# Fitting a helical minibinder to a PaaI family thioesterase

The chemical problem at this site on a PaaI family thioesterase from Candidatus Lokiarchaeota is that greasy and polar groups sit side by side. Aromatic rings and isoleucines on its strands and loops are interspersed with lysines, acids and amides, so a binder has to cover hydrophobic surface without stranding those polar groups.

Target sequence: MSQKFFQDLWPEELSYCFGCGRNNKDGLQIKSYWEGDESLCIWTPKEYLKAGKDILCGGIVATIIDCHCLNTAIAVAYKRETRELGTEPFIPYATGSLRMELKKPIPIQKPIILKAKVDQIQDKKIIVSCLLFSDNILCAKGEIIALRVSKDFWKQ

Starting binder, 93 residues: GGPDYSKMTESEAMFFLASEIYILSQGDAEKIKNPAPVAKQLIEFAKSIKDKEARKEFVRYAAAFVRYLLYYGKISEKEAEEFLKELKEVAKQ

Here is the predicted structure of the unmutated complex.
């Protein structure tokens, strides 16, 4: 079982995503990994990411769902090709659609857990669903349609 | 000194573990004192949690802590494998 985070699979020069890029020191730096048949991300929102007094900003929720799910799709693409995660060539996917429901407020400065799974694979599409929990309470749900893109898409 | 989980309630332990994960998630791994002993304390604390669902949740956070320690080179790969194996067994109890 790999002990690397999915986000480490990106080429170094493509690792500057605001949500999860390991080289973006101003970013959220989320990390994702397998636990059984689902992927996990455990992350604690910083105070400056709040909306109102003590609630995590909804746009940040969308960002972390997007990144966690996209990286899950890429990790599954590697599995399906029977390739070790992070081997060349990189398998590029991009988010084509993001859907999200905010069900309950998410407290700032408490850890959250995202649990994602692949629901469907159709040709160049991988559909990933995600549940976000704070203090064991379901606070948000998400769905990403990840699309296989050209090898040069992220290099532009 | 570092935390002494053996003296904490479940709520206190979860709060402090969340703080440790926060520090690690920010790349401030040098602020974590005695990482391997702390990981061992987390395993022992998890054994003391009687409610199965609470124990599984605590184990997930403890495993995240161990994975961050490995990522930042604060424990060896062999140590991390051993800690994660023990945590997995505790979650099954």
């Amino acid at each position: 079982m790999s002990q690397k985070f999915f986000q480490d699979l990106w080429p170094e020069e493509l690792s500057y995503c605001f949500g999860c890029g390991r080289n973006n020191k101003d970013g959220l730096q989320i990390k994702s990994y397998w636990e059984g048949d689902e992927s996990l991300c455990i992350w604690t929102p910083k105070e400056y990411l709040k909306a109102g007094k003590d609630i995590l900003c909804g746009g940040i929720v969308a960002t972390i769902i997007d990144c966690h799910c996209l990286n899950t799709a890429i990790a599954v693409a590697y599995k399906r090709e029977t390739r070790e995660l992070g081997t060349e060539p990189f398998i590029p996917y991009a988010t084509g659609s993001l859907r999200m429901e905010l069900k309950k407020p998410i407290p700032i400065q408490k850890p959250i857990i995202l649990k994602a799974k692949v629901d469907q694979i159709q040709d160049k599409k991988i559909i990933v669903s995600c549940l976000l929990f704070s203090d064991n309470i379901l606070c948000a749900k998400g769905e990403i349609i990840a699309l296989r893109v050209s090898k040069d898409f992220w290099k532009q | 000194g570092g935390p002494d989980y053996s003296k904490m309630t479940e709520s206190e332990a979860m709060f402090f573990l969340a703080s440790e994960i926060y520090i690690l998630s920010q790349g401030d791994a040098e602020k974590i004192k005695n990482p391997a002993p702390v990981a061992k304390q987390l395993i022992e604390f998890a054994k003391s949690i009687k409610d199965k669902e609470a124990r599984k949740e605590f184990v997930r956070y403890a495993a995240a802590f161990v994975r961050y320690l490995l990522y930042y080179g604060k424990i060896s790969e062999k140590e991390a494998e051993e800690f994660l194996k023990e945590l997995k067994e505790v979650a099954k109890q």

All structures and binding changes here were computed, and nothing was measured at the bench. Each trial added mutations to the reference, meaning the best design up to that point, and was compared with it.

## Helix 3 and the neighbouring helix 4

In the starting model, binder helix 3 made most of the contacts, with helices 1 and 4 contributing at the edges.

Trial 1, E77->Y, was flagged as probably making no difference to predicted affinity. On helix 4, the glutamate had only grazed target Q3. The tyrosine rested against it, and binder Y61 picked up target I113, but this extra contact apparently counted for little.

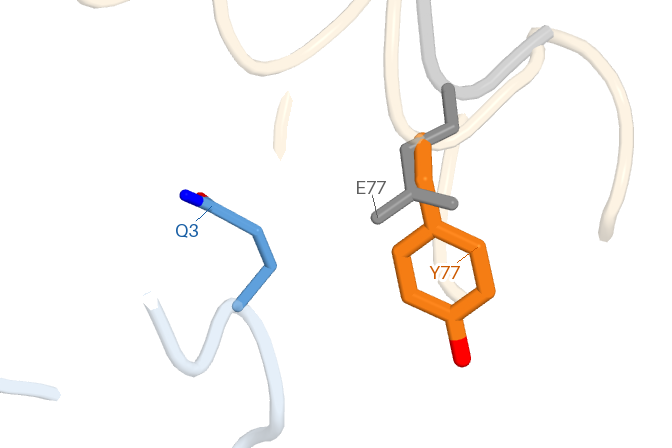
E77->Y beside target Q3, with the old side chain gray, the new one orange and target residues blue. Throughout, dashed lines are the polar contacts of just the one model drawn; the text goes by what most predictions agree on, which may be fewer bonds.

For trial 2, R67->F, the call was weaker predicted binding than the reference. The arginine on helix 3 had lain against target F5 and Y33, whereas the variant had no reliable pose. Phenylalanine might seem a natural partner for two rings, but it lacks arginine's flexibility and polar tip, either of which may have mattered.

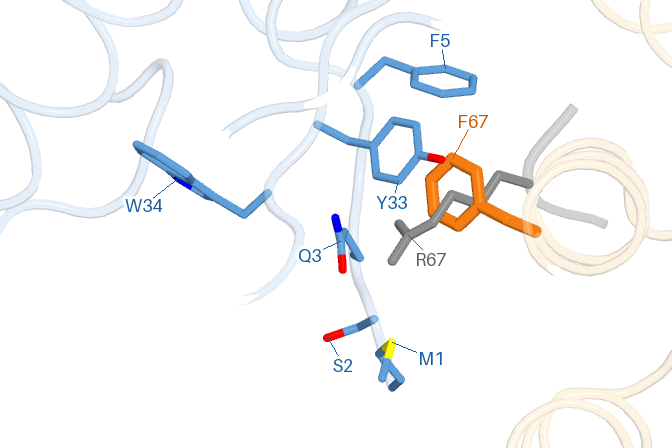
R67->F with target Q3, F5, Y33 and W34.

Trial 3, carrying E57->D and Y71->W, showed a loss in computed affinity. On helix 3, E57 had hydrogen-bonded to target N136, and Y71 had touched target F5 and D8. The variant could not be placed confidently, and this trial alone could not separate the shortened acid from the enlarged ring.

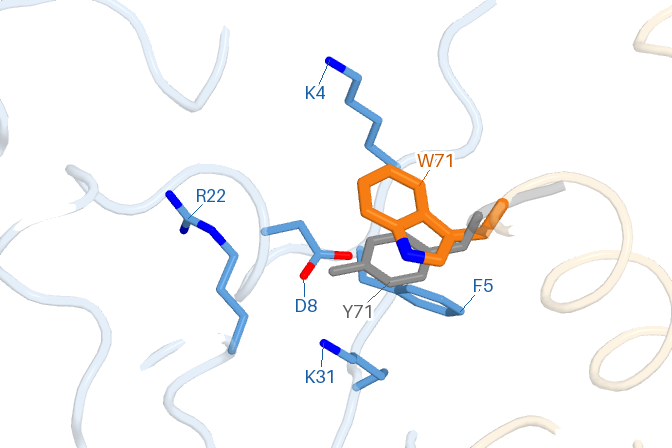
Y71->W with target F5, D8, R22 and K31.

The verdict on trial 4, E81->S, was essentially unchanged predicted binding. This helix 4 position swapped a glancing contact with target Q3 for one with target M1, so little was at stake.

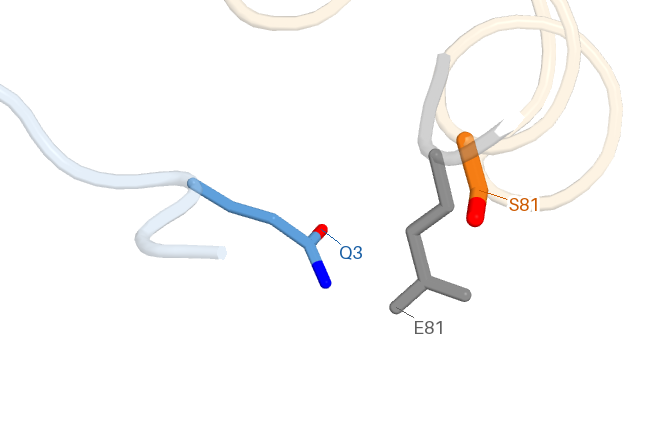
E81->S near target Q3.

With Y68->L introduced in trial 5, predicted affinity fell. The tyrosine on helix 3 had packed against target F5 and K31, and the leucine variant gave no trustworthy pose. A flat ring can lie along both a phenylalanine and a lysine's carbon chain, which a shorter, branched side chain presumably did less well.

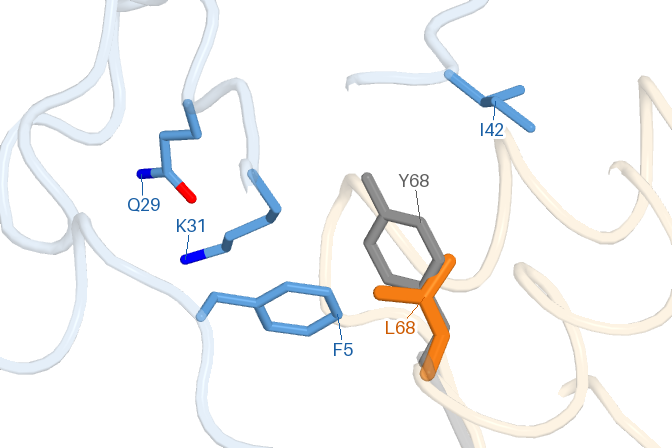
Y68->L with target F5, Q29, K31 and I42.

Trial 6, E57->D alone, was flagged as about neutral for predicted affinity. The shorter acid lost the hydrogen bond to target N136 and hardly reached it. That bond therefore looked dispensable, pointing to Y71->W as the likelier cause of the loss in trial 3.

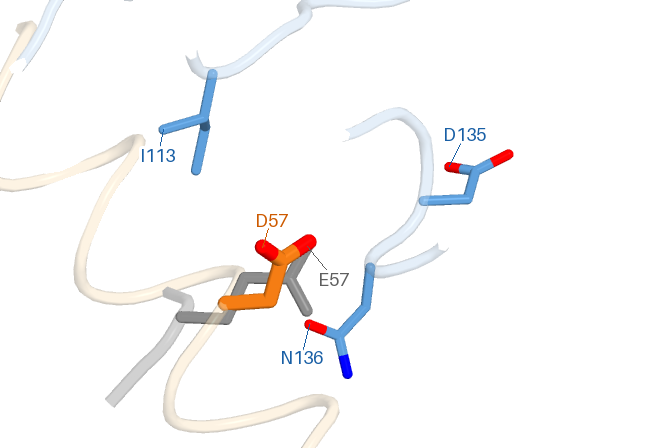
E57->D with target I113, D135 and N136.

The call on trial 7, A64->Q, was predicted binding level with the reference. This helix 3 alanine had touched only target I42. Glutamine also reached target F5 and Y33 and hydrogen-bonded to the I42 backbone. Further contacts formed elsewhere, but binder A18 lost target P111 and binder Y71 lost target F5, so gains and losses may have cancelled.

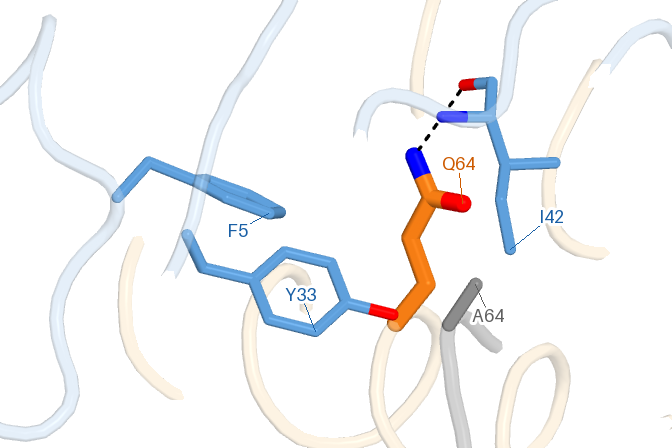
A64->Q with target F5, Y33 and I42.

Trial 8, E79->D, showed no real change in computed affinity. Neither acid at this helix 4 position made steady contact with the target, and the starting design remained the reference.

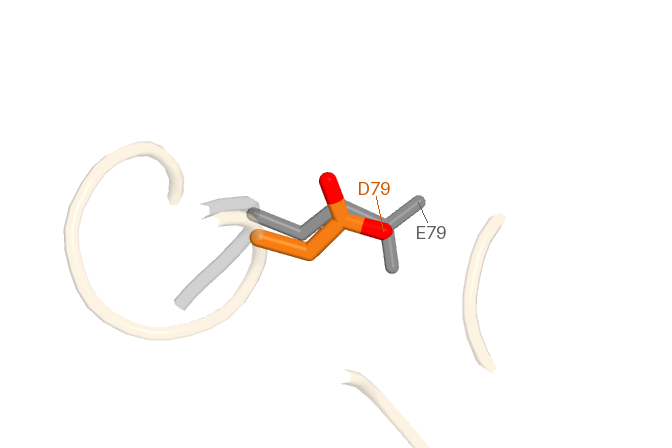
E79->D, with no target residue close enough to be drawn.

## Helix 1 and the contacts around the target's N-terminus

The verdict on trial 9, A18->Q, was greatly improved predicted binding. Both the alanine and the glutamine on helix 1 sat against target P111. Elsewhere, binder Y61 gained target I113 and binder A64 lost target I42. The longer side chain may have seated the helix better, but the contacts did not explain so large a gain, especially as the same I113 contact had appeared in neutral trials. Q18 was carried forward in the new reference.

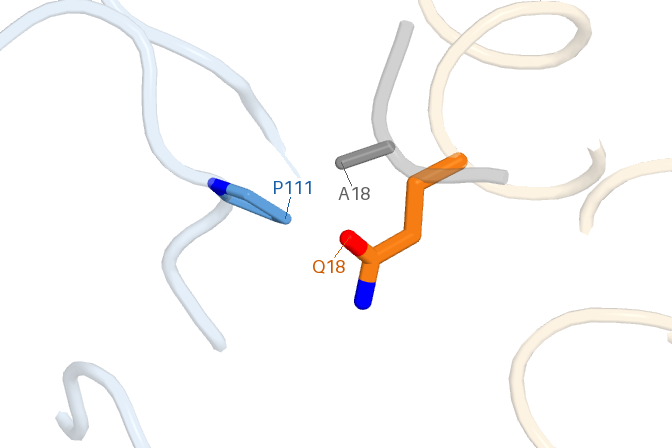
A18->Q beside target P111.

With R67->M introduced in trial 10, predicted affinity fell sharply. In this reference, the arginine hydrogen-bonded to the backbone of target Q3 while lying on target F5 and Y33. Methionine kept both ring contacts and touched target Q3 and K4, but could not donate that bond. Binder L70 also lost target Q3, and binder Y71 lost a hydrogen bond to target K31. A new salt bridge from binder E77 to target K4 did not compensate. Packing alone seemed insufficient at position 67.

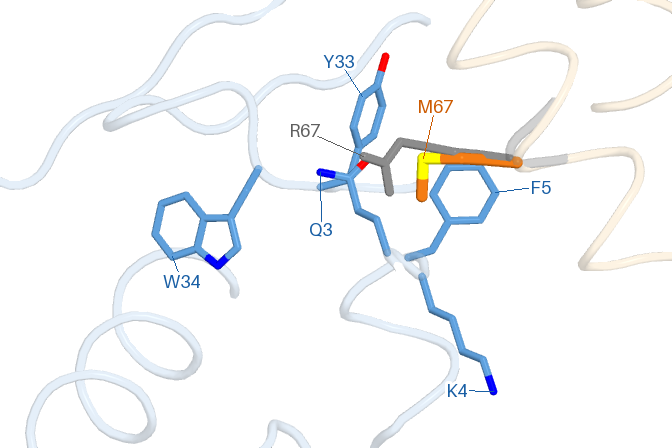
R67->M with target Q3, K4, F5 and Y33.

Trial 11, E77->D, was flagged as leaving predicted affinity about where it was. The glutamate had only brushed target S2 and Q3, so the aspartate gave up little by making no steady contact.

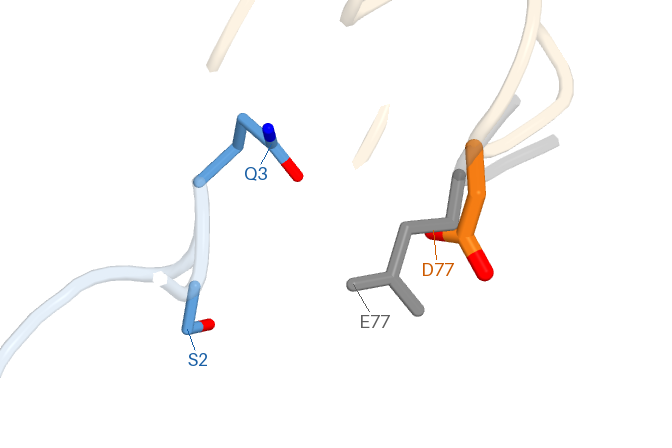
E77->D near target S2 and Q3.

For trial 12, Q26->H with R67->M, the call was much weaker predicted binding. On helix 1, histidine still touched target K46 but exchanged the glutamine's hydrogen bond to it for one to the target T44 backbone. Methionine again lacked the bond to target Q3. Since R67->M alone had produced a large loss, the histidine evidently did not rescue it, and its own effect remained unclear.

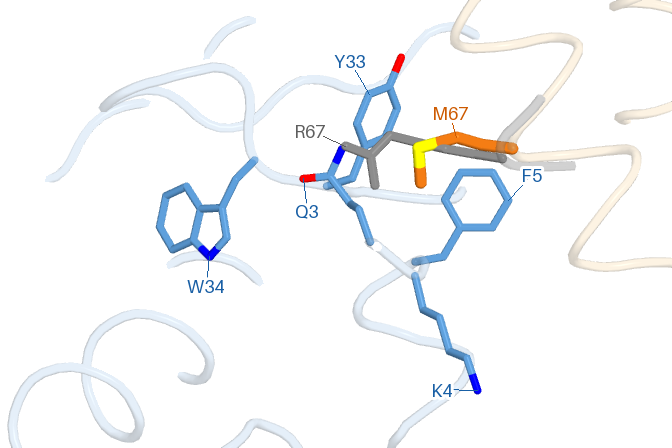
R67->M, from the double mutant, with target Q3, K4, F5 and Y33.

Trial 13, L84->K, showed a large loss in computed affinity. The helix 4 leucine had packed against target Q3, and the lysine variant had no dependable pose. Charge may have been unwelcome there, or the leucine may also have supported the binder's own fold.

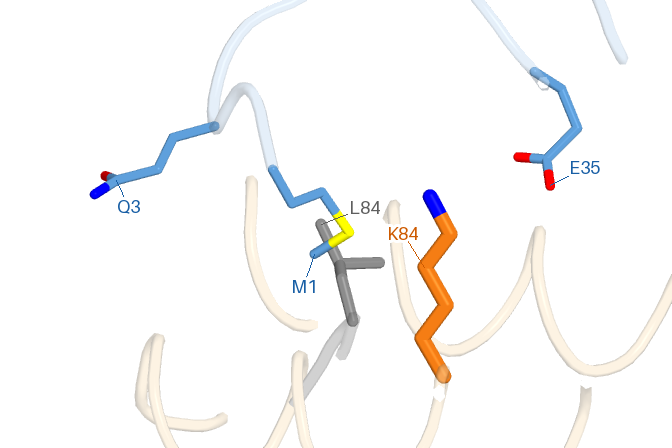
L84->K with target M1, Q3 and E35.

The verdict on trial 14, Y68->Q, was strongly reduced predicted binding. The ring that had covered target F5 and K31 was gone, and the variant's placement was uncertain. Both a greasy and a polar substitute had now fared worse, suggesting that the aromatic ring itself mattered.

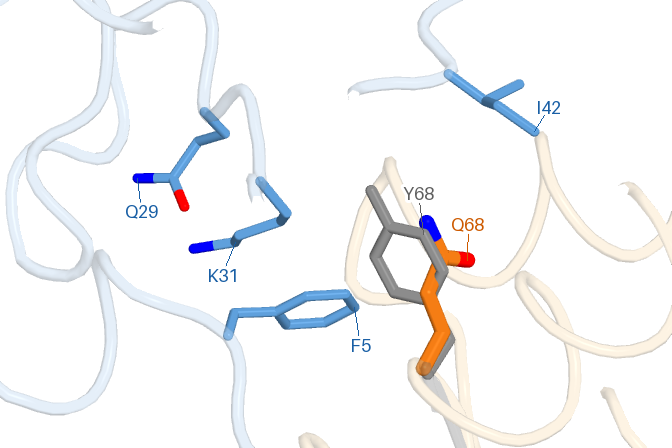
Y68->Q, laid onto the earlier design's pose, with target F5, Q29, K31 and I42.

## Helix 3 against target F5 and the adjacent strands

With Y71->S introduced in trial 15, predicted affinity rose substantially. The tyrosine had touched target F5, D8 and K31, hydrogen-bonding to the lysine. Serine let go of K31, kept F5 and hydrogen-bonded to D8. Further along the helix, binder A64 regained target I42, binder Y68 bonded to that residue's backbone, and binder E57 bonded to target N136.

A small hydroxyl side chain suits a nearby carboxylate, and removing bulk plausibly let the helix settle better. That would also fit the loss with tryptophan in trial 3. S71 joined Q18 in the reference.

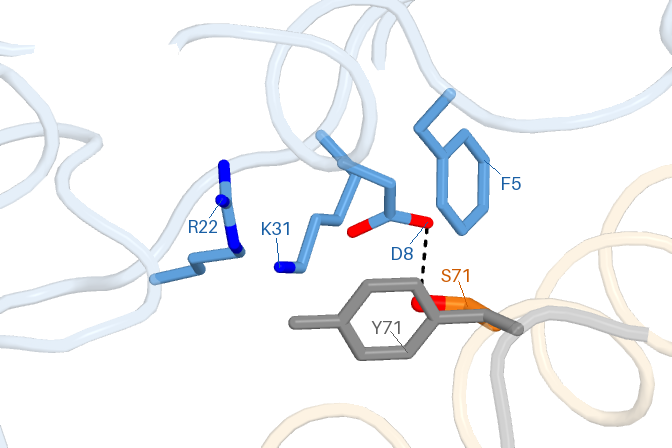
Y71->S with target F5, D8, R22 and K31.

Trial 16, A64->W with E77->D, was flagged as a gain in predicted affinity. Where alanine had touched only target I42, tryptophan spread across target F5, K31, S32, Y33, L40, C41 and I42, and hydrogen-bonded to the I42 backbone. The aspartate gave up hydrogen bonds that E77 had by then formed with target S2 and the Q3 backbone, and merely skimmed target K4. Binder R60 gained target I113, while the bonds from binder E57 and Y68 disappeared.

The broad indole seemed the likelier contributor, since it covered more surface than glutamine had and E77->D had been neutral earlier. That was on a different reference, however, and A64->W was never tested alone. Both mutations were carried forward.

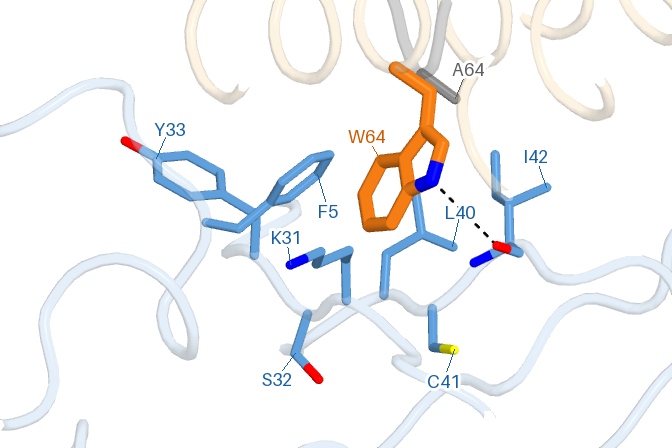
A64->W with target F5, K31, S32, Y33, L40, C41 and I42.

For trial 17, Y61->K with R67->W, the call was far weaker predicted binding. Y61 on helix 3 had covered target I42, P111 and I113, a hydrophobic patch poorly suited to a charge. R67 had bonded to both the side chain and backbone of target Q3. No convincing pose emerged, and either mutation could have been responsible, although the result agreed with the earlier losses at position 67.

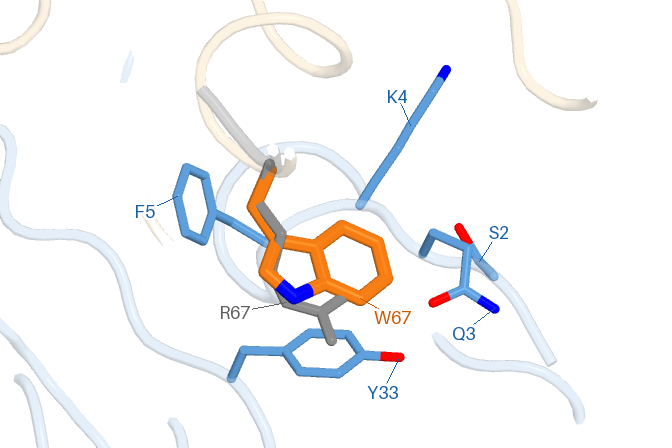
R67->W, laid onto the earlier design's pose, with target S2, Q3, K4, F5 and Y33.

## The interface as a whole

The best design came from trial 16 and carried A18->Q, A64->W, Y71->S and E77->D. Its modelled interface was confident, and its predicted binding was far better than the starting design's.

Final sequence: GGPDYSKMTESEAMFFLQSEIYILSQGDAEKIKNPAPVAKQLIEFAKSIKDKEARKEFVRYAAWFVRYLLSYGKISDKEAEEFLKELKEVAKQ

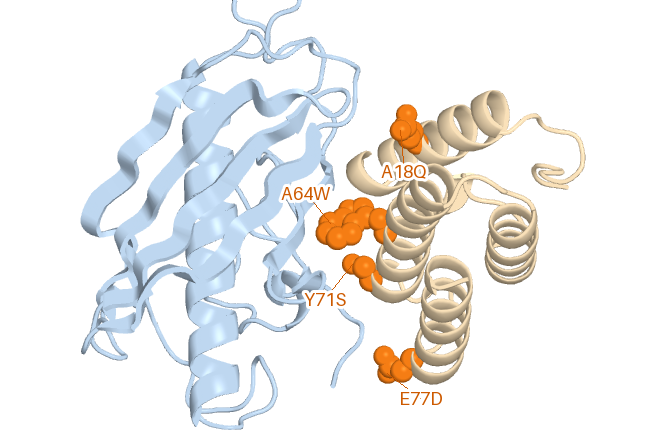
The final complex, with the target pale blue, the binder pale orange and side chains that differ from the start as orange spheres.

For this target, the predictions favored an interface carried by binder helix 3. They favored arginine at 67, pairing ring contacts with hydrogen bonds to target Q3, tyrosine at 68 over target F5 and K31, and a small hydroxyl at 71 beside target D8. Tryptophan at 64 and tyrosine at 61 covered the hydrophobic strand surface, although neither was tested in isolation. On the flanks, glutamine was preferred to alanine at 18, and leucine to lysine at 84. Binder R60 bridged to target E35 and binder Y22 rested on target T44, but neither was varied.

Positions 57, 77, 79 and 81 tolerated the substitutions tried. The predictions argued against trading R67 for a hydrophobic residue, removing the ring at 68, placing lysine at 84 and, less directly, adding bulk at 71.